The binder, a nanobody, covers a helical surface of bacterial small ribosomal subunit protein bS20, where small and nonpolar side chains lie among an aspartate and several basic residues.

Target sequence: MANHPSALKRERQAKKRRQRNRGILSAVRTAVKRVQAALSEKNQDQAKTALKDATSSLDGAASKGVIPKARASRKISRLAARVNKFLSSKASPSA

Starting nanobody: QVQLVESGGALVQPGGSLRLSCAASGFTYGLSYWRWYRQAPGKEREWVAGILTGFPFTSYEDSVEGRFTISRDDARNTVYLQMNSLKPEDTAVYYCTKLVFTGGPEDAKEYWGQGTQVTVSS

This is the structural model for those sequences.
Amino acid sequence: MANHPSALKRERQAKKRRQRNRGILSAVRTAVKRVQAALSEKNQDQAKTALKDATSSLDGAASKGVIPKARASRKISRLAARVNKFLSSKASPSA
Amino acid sequence: QVQLVESGGALVQPGGSLRLSCAASGFTYGLSYWRWYRQAPGKEREWVAGILTGFPFTSYEDSVEGRFTISRDDARNTVYLQMNSLKPEDTAVYYCTKLVFTGGPEDAKEYWGQGTQVTVSS
């Protein structure tokens, strides 16, 4: 009974799911890398834009069930904290 | 500490509109990421929308995009969820959360409100 049509359907759908998830994860990794690159280059506008894109990508991935929601929240918080610290270091308190 | 209070939940007819508010009390330093979640009876809590303070962007779960709009009033330390074209499947307790970024070795602190009931029924 191992060759039932339902087993073949499950295999096809599992392959489609793996391919979609790999694409979403790749987009998440790219967005995160852009935040890190912007921080290394010390570019304020690029860091803001990259954080926006990474935050949207992480919550979107979590909404689709590709990553756990708690992991998305932790990653967003770490990225945002780094960008905020960078932006705050550019502010001068001296008159 | 931060305390969140949601308001605006009500009973509405399908196709109707509601505006939810989430007011924060207490100190908030630096960047924050606000979210709305909802939980229908017998279901897991699900993300609905998000807005990051300090940067102009919003994001939405697929089923509410185009119908719901998240916005903020920084002067009032308040976030809103405008819900249009409401459907019975939008019936849930809606929770506001605020993720406050600390910058330390710990992750950010996440604060939750007590929730406000939205019921869409004919």

All structures and outcomes here come from computed models of the interface, not from measurement. Numbering is sequential along each chain rather than by an antibody scheme.

Initially, the binder's Tyr33 and Arg35 in CDR1 engage target Asp59, with framework Trp47 alongside. Its CDR2 residues Phe55 and Phe57 lie along the target between Lys48 and Thr55, while Leu99 and Phe101 in CDR3 meet target Ser77.

## Round 1

F57Y/L99H is computed to be unfavorable relative to the starting design, which is retained. Binder Phe57 originally rests against target Lys52 and Thr55, and Leu99 against target Ser77. Added polarity may suit these contacts poorly, but the variant cannot be placed reliably.

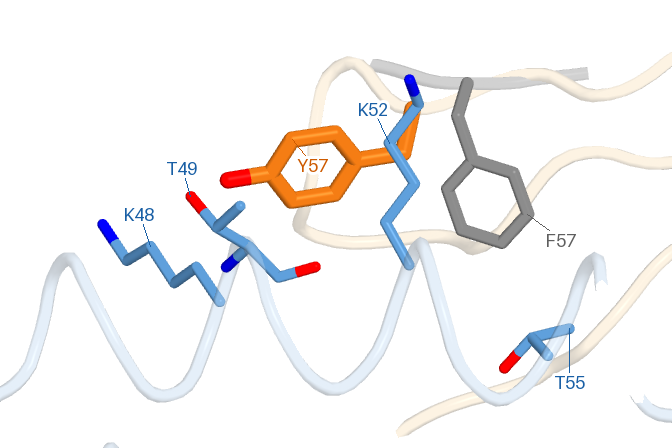
F57Y near target Lys52 and Thr55, with the old side chain gray, the new one orange and target residues blue. In every panel, a dashed line is a polar contact in that particular model; a bond that most other predictions lack is treated as absent in the text.

## Round 2

Predicted affinity increases greatly with G54N/F57V, and both mutations are carried forward. Binder Val57 keeps target Lys52 and exchanges Thr55 for Leu51, a plausible partner for a compact aliphatic group. Binder Asn54 grazes target Asn84, where glycine has no stable contact. Either mutation could account for the gain.

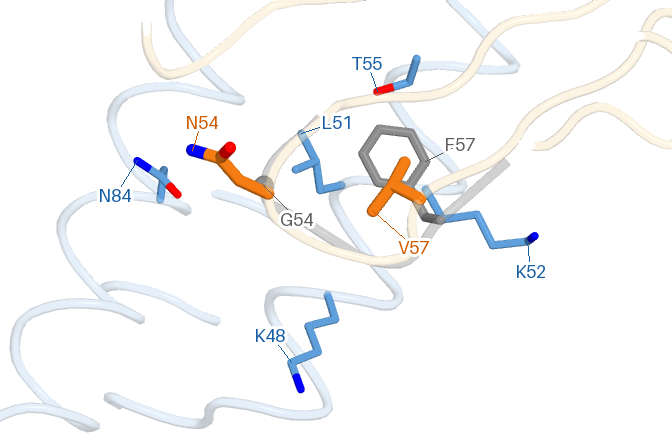
G54N/F57V near target Leu51, Lys52 and Asn84, with the old binder overlaid on the new pose.

## Round 3

The calculation disfavors L31W/F101R against the best design so far. Binder Trp31 adds target Ser77 and Ala81 to leucine's contacts with Ala80 and Asn84. Binder Arg101, however, only brushes target Ser77 and Ala81, suggesting that a flexible, charged chain replaces the phenyl ring poorly.

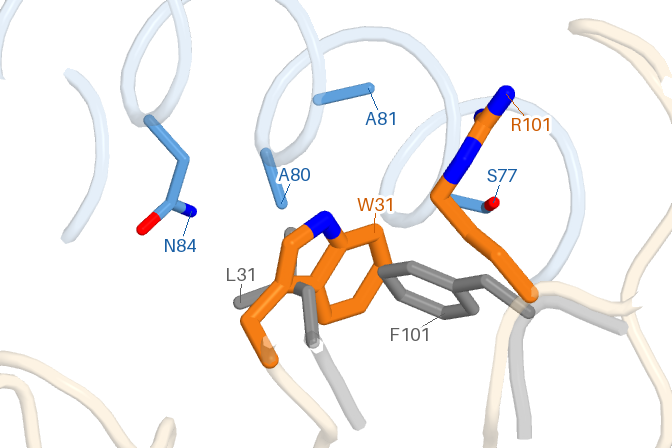
L31W/F101R beside target Ser77, Ala80, Ala81 and Asn84.

## Round 4

Y33N/T58Q is expected to reduce affinity sharply. Binder Tyr33 normally lies against target Thr55 and Ile76 and hydrogen-bonds to Asp59, while binder Thr58 hydrogen-bonds to target Lys52. The variant has no dependable pose, but asparagine is probably too short to fill tyrosine's place.

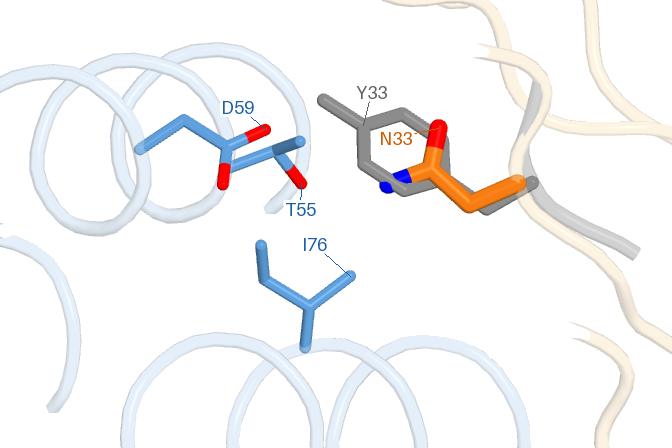
Y33N near target Thr55, Asp59 and Ile76, with the variant overlaid on the earlier pose.

## Round 5

With F101Y/P105G, the nanobody is much less likely to bind, by the model. Binder Tyr101 preserves the contact with target Ser77, while Gly105 loosens proline's contact with target Arg78. These modest changes do not explain so large a decline.

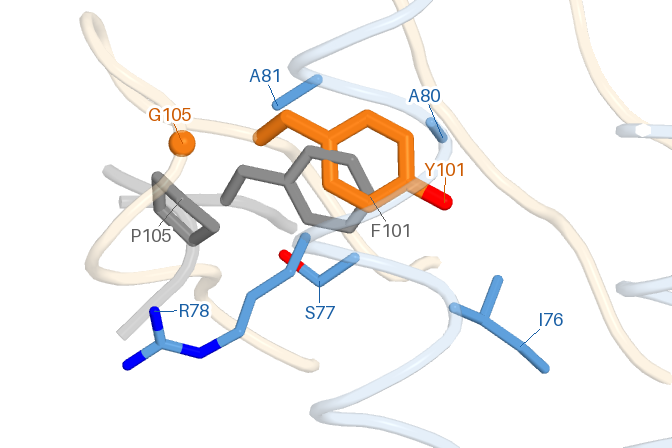
F101Y/P105G beside target Ser77, Arg78 and Ala80.

## Round 6

R35E/P105S is strongly disfavored by the calculation. Binder Arg35 forms a salt bridge with target Asp59 and a hydrogen bond with Ser73, whereas Glu35 pairs with target Arg74 in a shifted pose. Binder Tyr33 leaves target Thr55 and Asp59 for Ser73 and Ser77, and binder Ser105 loses target Arg78. Repulsion between the glutamate and target Asp59 may drive the shift.

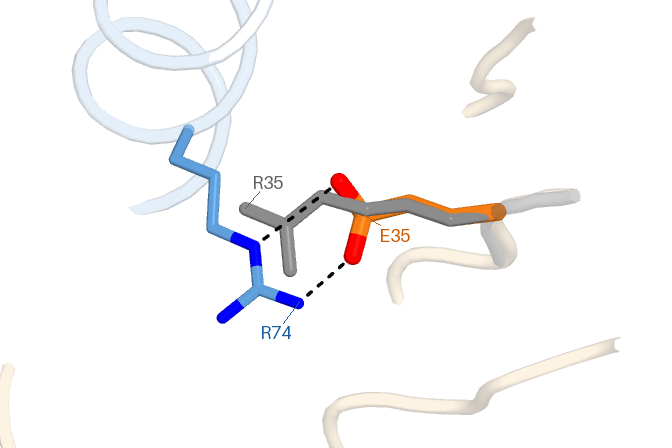
R35E and target Arg74, with the old binder overlaid on the new pose.

## Round 7

Predicted affinity decreases with L31A/A108N. Binder Asn108 gains a hydrogen bond to target Ser77, but Ala31 gives up most of leucine's contact with target Ala80 and Asn84. Binder Val57 also loses target Leu51, so lost packing may outweigh the new bond.

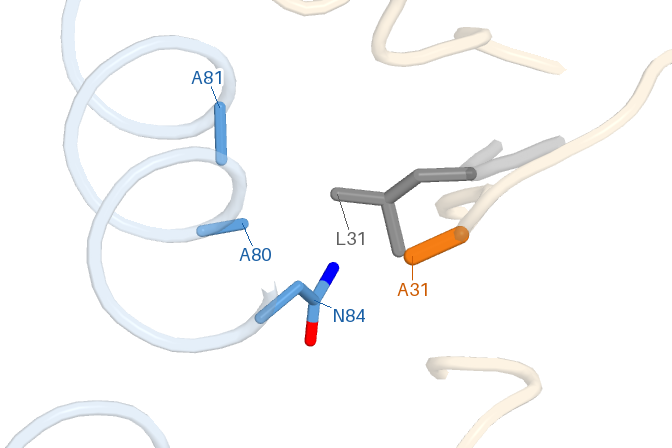
L31A beside target Ala80, Ala81 and Asn84.

## Round 8

P105G/D107I is computed to be favorable and joins the best design so far. Binder Ile107 settles against target Ser73 and Arg74, where aspartate makes no lasting contact. Binder Gly105 trades packing against target Arg78 for a backbone hydrogen bond to Ser77, and binder Phe55 gains target Val83. Since P105G also appears in round 5, its partner mutation probably decides the outcome.

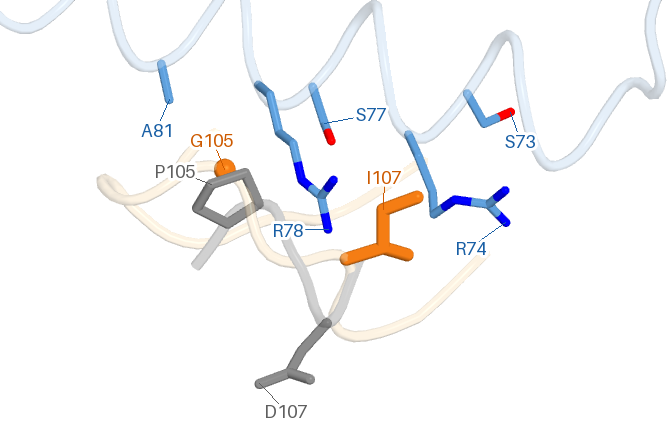
P105G/D107I beside target Ser73, Arg74, Ser77 and Arg78.

## Round 9

L52I/F55V is expected to enhance affinity, and both mutations are kept. Binder Ile52 retains leucine's contacts with target Leu51 and Ala80. Binder Val55 still meets target Leu51 but relinquishes Val83, Asn84 and Leu87. Compact, branched side chains may fit better here, although the contacts alone do not explain the gain.

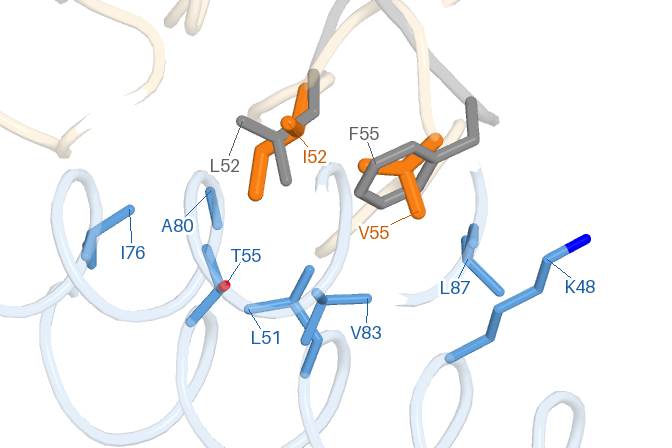
L52I/F55V near target Leu51, Ala80, Val83 and Leu87.

## Round 10

R35D/F101Y is computed to be highly unfavorable, and no reliable pose emerges. Replacing binder Arg35 removes the salt-bridge partner of target Asp59 and probably brings two negative charges together. Tyrosine also adds a hydroxyl where binder Phe101 covers target Ser77, Ala80 and Ala81.

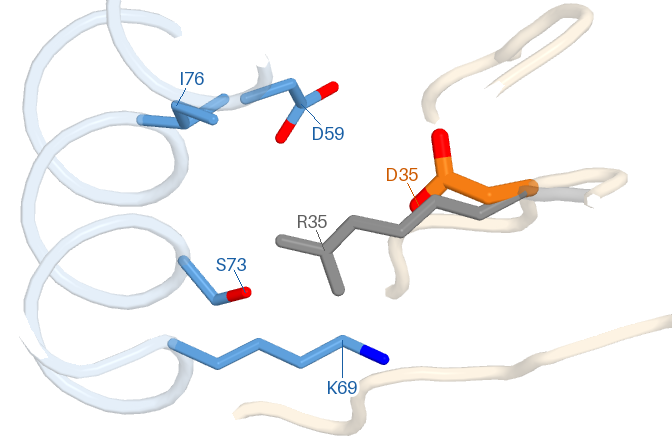
R35D near target Asp59, Lys69 and Ser73.

## Round 11

Predicted affinity decreases steeply with Y33R/F101L. Binder Arg33 forms a salt bridge to target Asp59 and hydrogen bonds to Ser73, but binder Arg35 loses both partners, suggesting that the arginines compete. Binder Leu101 keeps target Ser77 while missing Ala80 and Ala81.

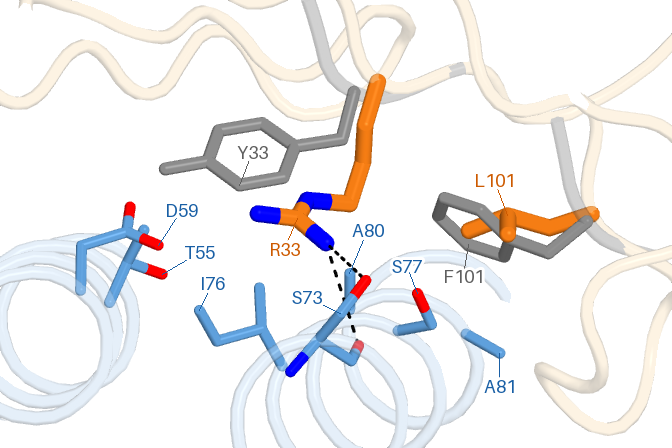
Y33R/F101L near target Asp59, Ser73, Ser77 and Ala80.

## Round 12

By the model, L31R/G103V makes the nanobody far less likely to bind. Binder Arg31 swaps packing against target Ala81 and Asn84 for a hydrogen bond to Ser77. Binder Val103 loses glycine's faint contact with target Ala81, and binder Phe101 loses target Ala80. Poorer coverage of these alanines may contribute.

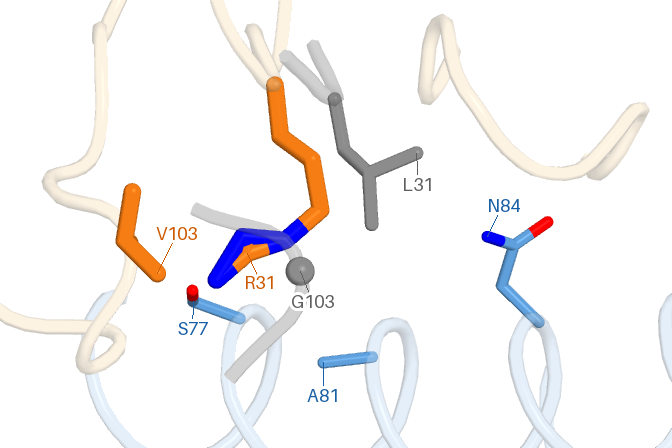
L31R/G103V beside target Ser77, Ala81 and Asn84.

## Round 13

The calculation strongly disfavors R35H/E110Q. Largely neutral side chains replace two salt-bridging residues: binder Arg35, which pairs with target Asp59, and binder Glu110, which pairs with target Lys69. Lost charge pairing is a likely cause, though the variant's placement is uncertain.

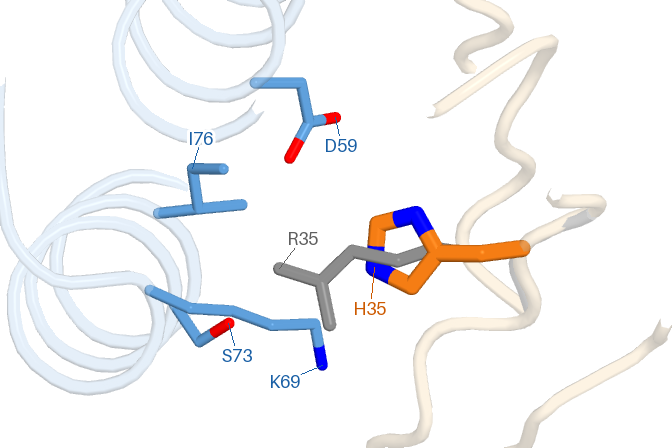
R35H near target Asp59, Lys69 and Ser73.

## Round 14

L31N/S32V leaves predicted affinity essentially unchanged and is not adopted. Binder Asn31 only skims target Asn84, whereas leucine contacts both Ala81 and Asn84. Binder position 32 has no persistent contact either way. The leucine's packing therefore seems dispensable in this setting.

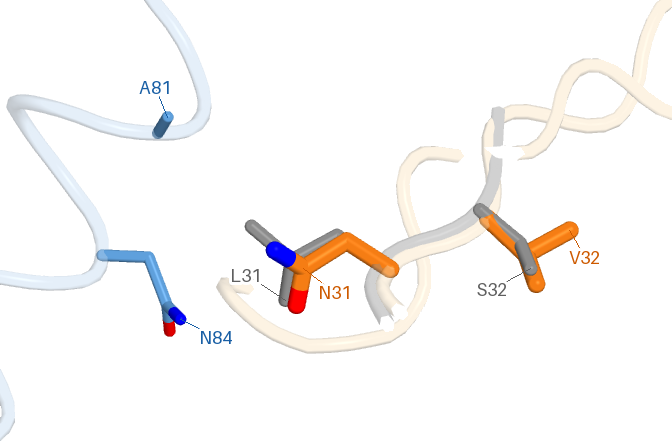
L31N/S32V beside target Ala81 and Asn84.

## Round 15

I52Q/L99N is expected to reduce affinity. Binder Gln52 hydrogen-bonds to target Thr55 instead of covering Leu51 and Ala80, and binder Asn99 retains little of leucine's contact with target Ser73. Binder Val55 gains target Val83, Asn84 and Leu87, apparently too little to offset the two polar replacements.

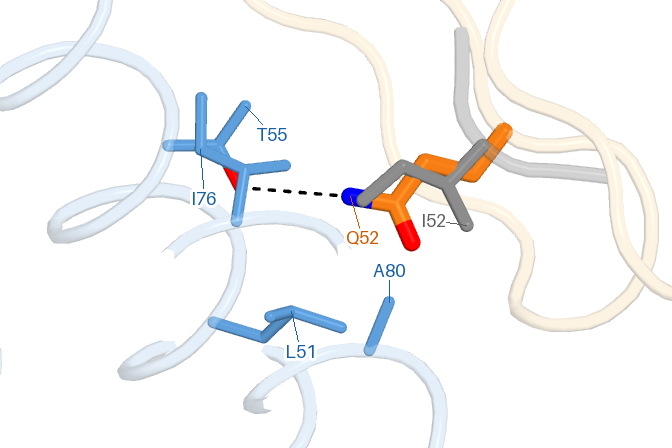
I52Q near target Leu51, Thr55 and Ala80.

## Round 16

L31A/Y33R is computed to be very unfavorable, with no trustworthy pose. It shortens binder Leu31 beside target Ala81 and Asn84 and removes the tyrosine that contacts target Thr55, Asp59 and Ile76. Given the milder result with L31A in round 7, losing the tyrosine is probably the greater cost.

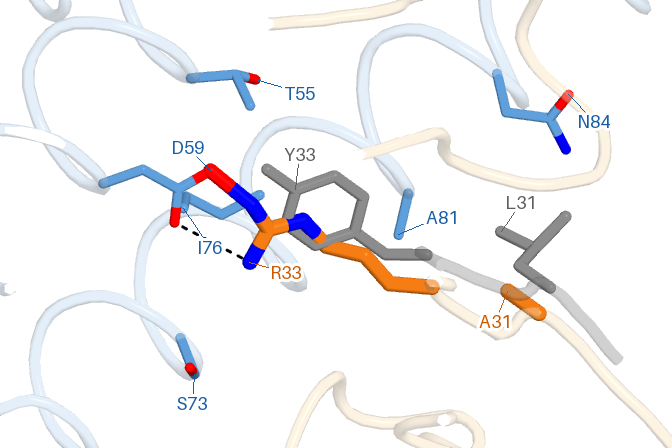
L31A/Y33R near target Thr55, Asp59, Ile76 and Asn84.

## Round 17

The calculation is about neutral on S59T/I107W, so the best design so far stands. Binder Thr59 meets target Thr55 and Ser56, as serine does. Binder Trp107 keeps target Arg74, loses Ser73 and adds a backbone hydrogen bond to Ser77. Further backbone bonds form to target Lys48 and Arg78, while binder Val57 loses target Leu51, so gains and losses may cancel.

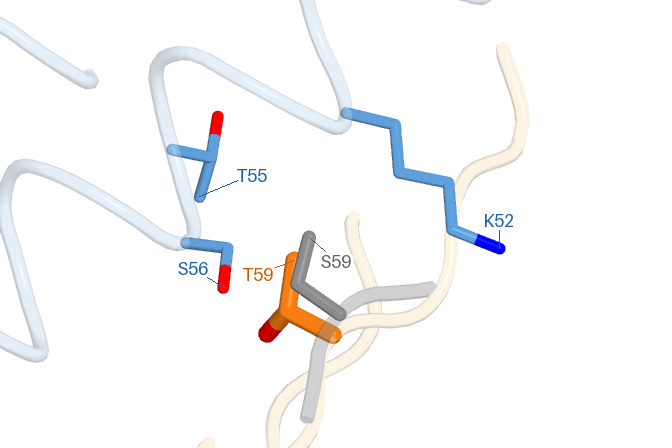
S59T beside target Lys52, Thr55 and Ser56.

## Round 18

Predicted affinity decreases greatly with Y33H/R35D. Both binder side chains that bond to target Asp59 are replaced, one by a shorter ring and the other by a potentially repulsive acid. The model leaves the new contacts unresolved.

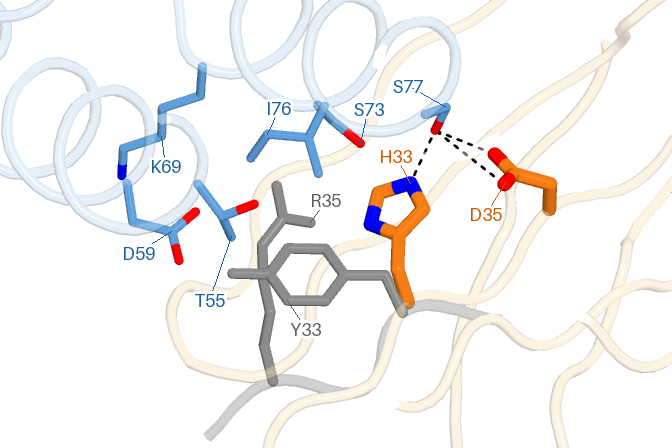
Y33H/R35D near target Thr55, Asp59, Ser73 and Ile76.

## Round 19

S59E/L99D is heavily disfavored by the calculation. Acids replace binder Ser59, beside target Thr55 and Ser56, and binder Leu99, beside target Ser73. Burying negative charge in the neighborhood of target Asp59 may be costly, but there is no reliable pose to confirm this.

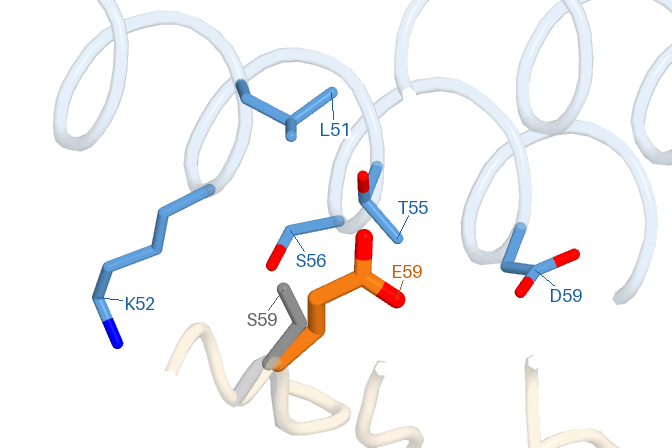
S59E near target Thr55, Ser56 and Asp59, with the variant overlaid on the earlier pose.

## The final design and what the predictions favor

The best design overall carries L52I/G54N/F55V/F57V/P105G/D107I, from rounds 2, 8 and 9. Its interface is modelled with confidence, and its predicted affinity is far above that of the start.

Final sequence: QVQLVESGGALVQPGGSLRLSCAASGFTYGLSYWRWYRQAPGKEREWVAGIITNVPVTSYEDSVEGRFTISRDDARNTVYLQMNSLKPEDTAVYYCTKLVFTGGGEIAKEYWGQGTQVTVSS

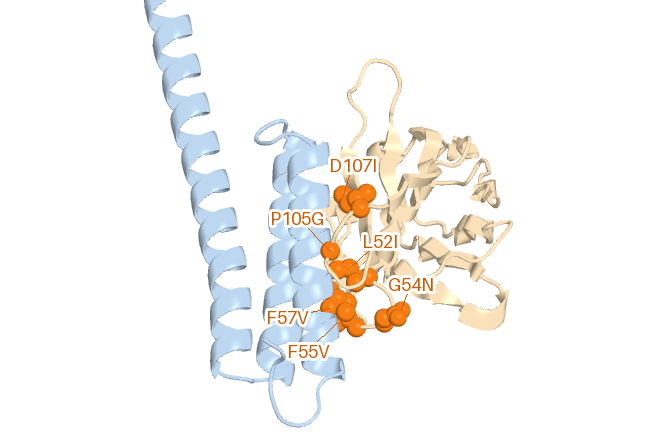
The final complex, with the target pale blue, the binder pale orange and side chains that differ from the start as orange spheres.

Because the mutations come in pairs, preferences at single positions are inferences. Above all, the predictions favor binder Tyr33 and Arg35 around target Asp59: a ring that both packs and donates a hydrogen bond, beside a long cation. Every variant replacing either is strongly disfavored. Binder Trp47 and Tyr37 add framework contacts, and binder Glu110 pairs with target Lys69.

Around this center, the predictions favor nonpolar coverage. On the binder, that means branched aliphatic residues at 52, 55 and 57 facing target Leu51, leucine at 99 against target Ser73, and phenylalanine at 101 over target Ser77, Ala80 and Ala81. CDR3 also benefits from glycine at 105 combined with a hydrophobic residue at 107 against target Arg74.

The models argue against acids at binder positions 35, 59 and 99, arginine at 31, 33 or 101, and polar replacements at 52 or 99. A new hydrogen bond or salt bridge is not enough to raise predicted affinity when it displaces the interactions with target Asp59.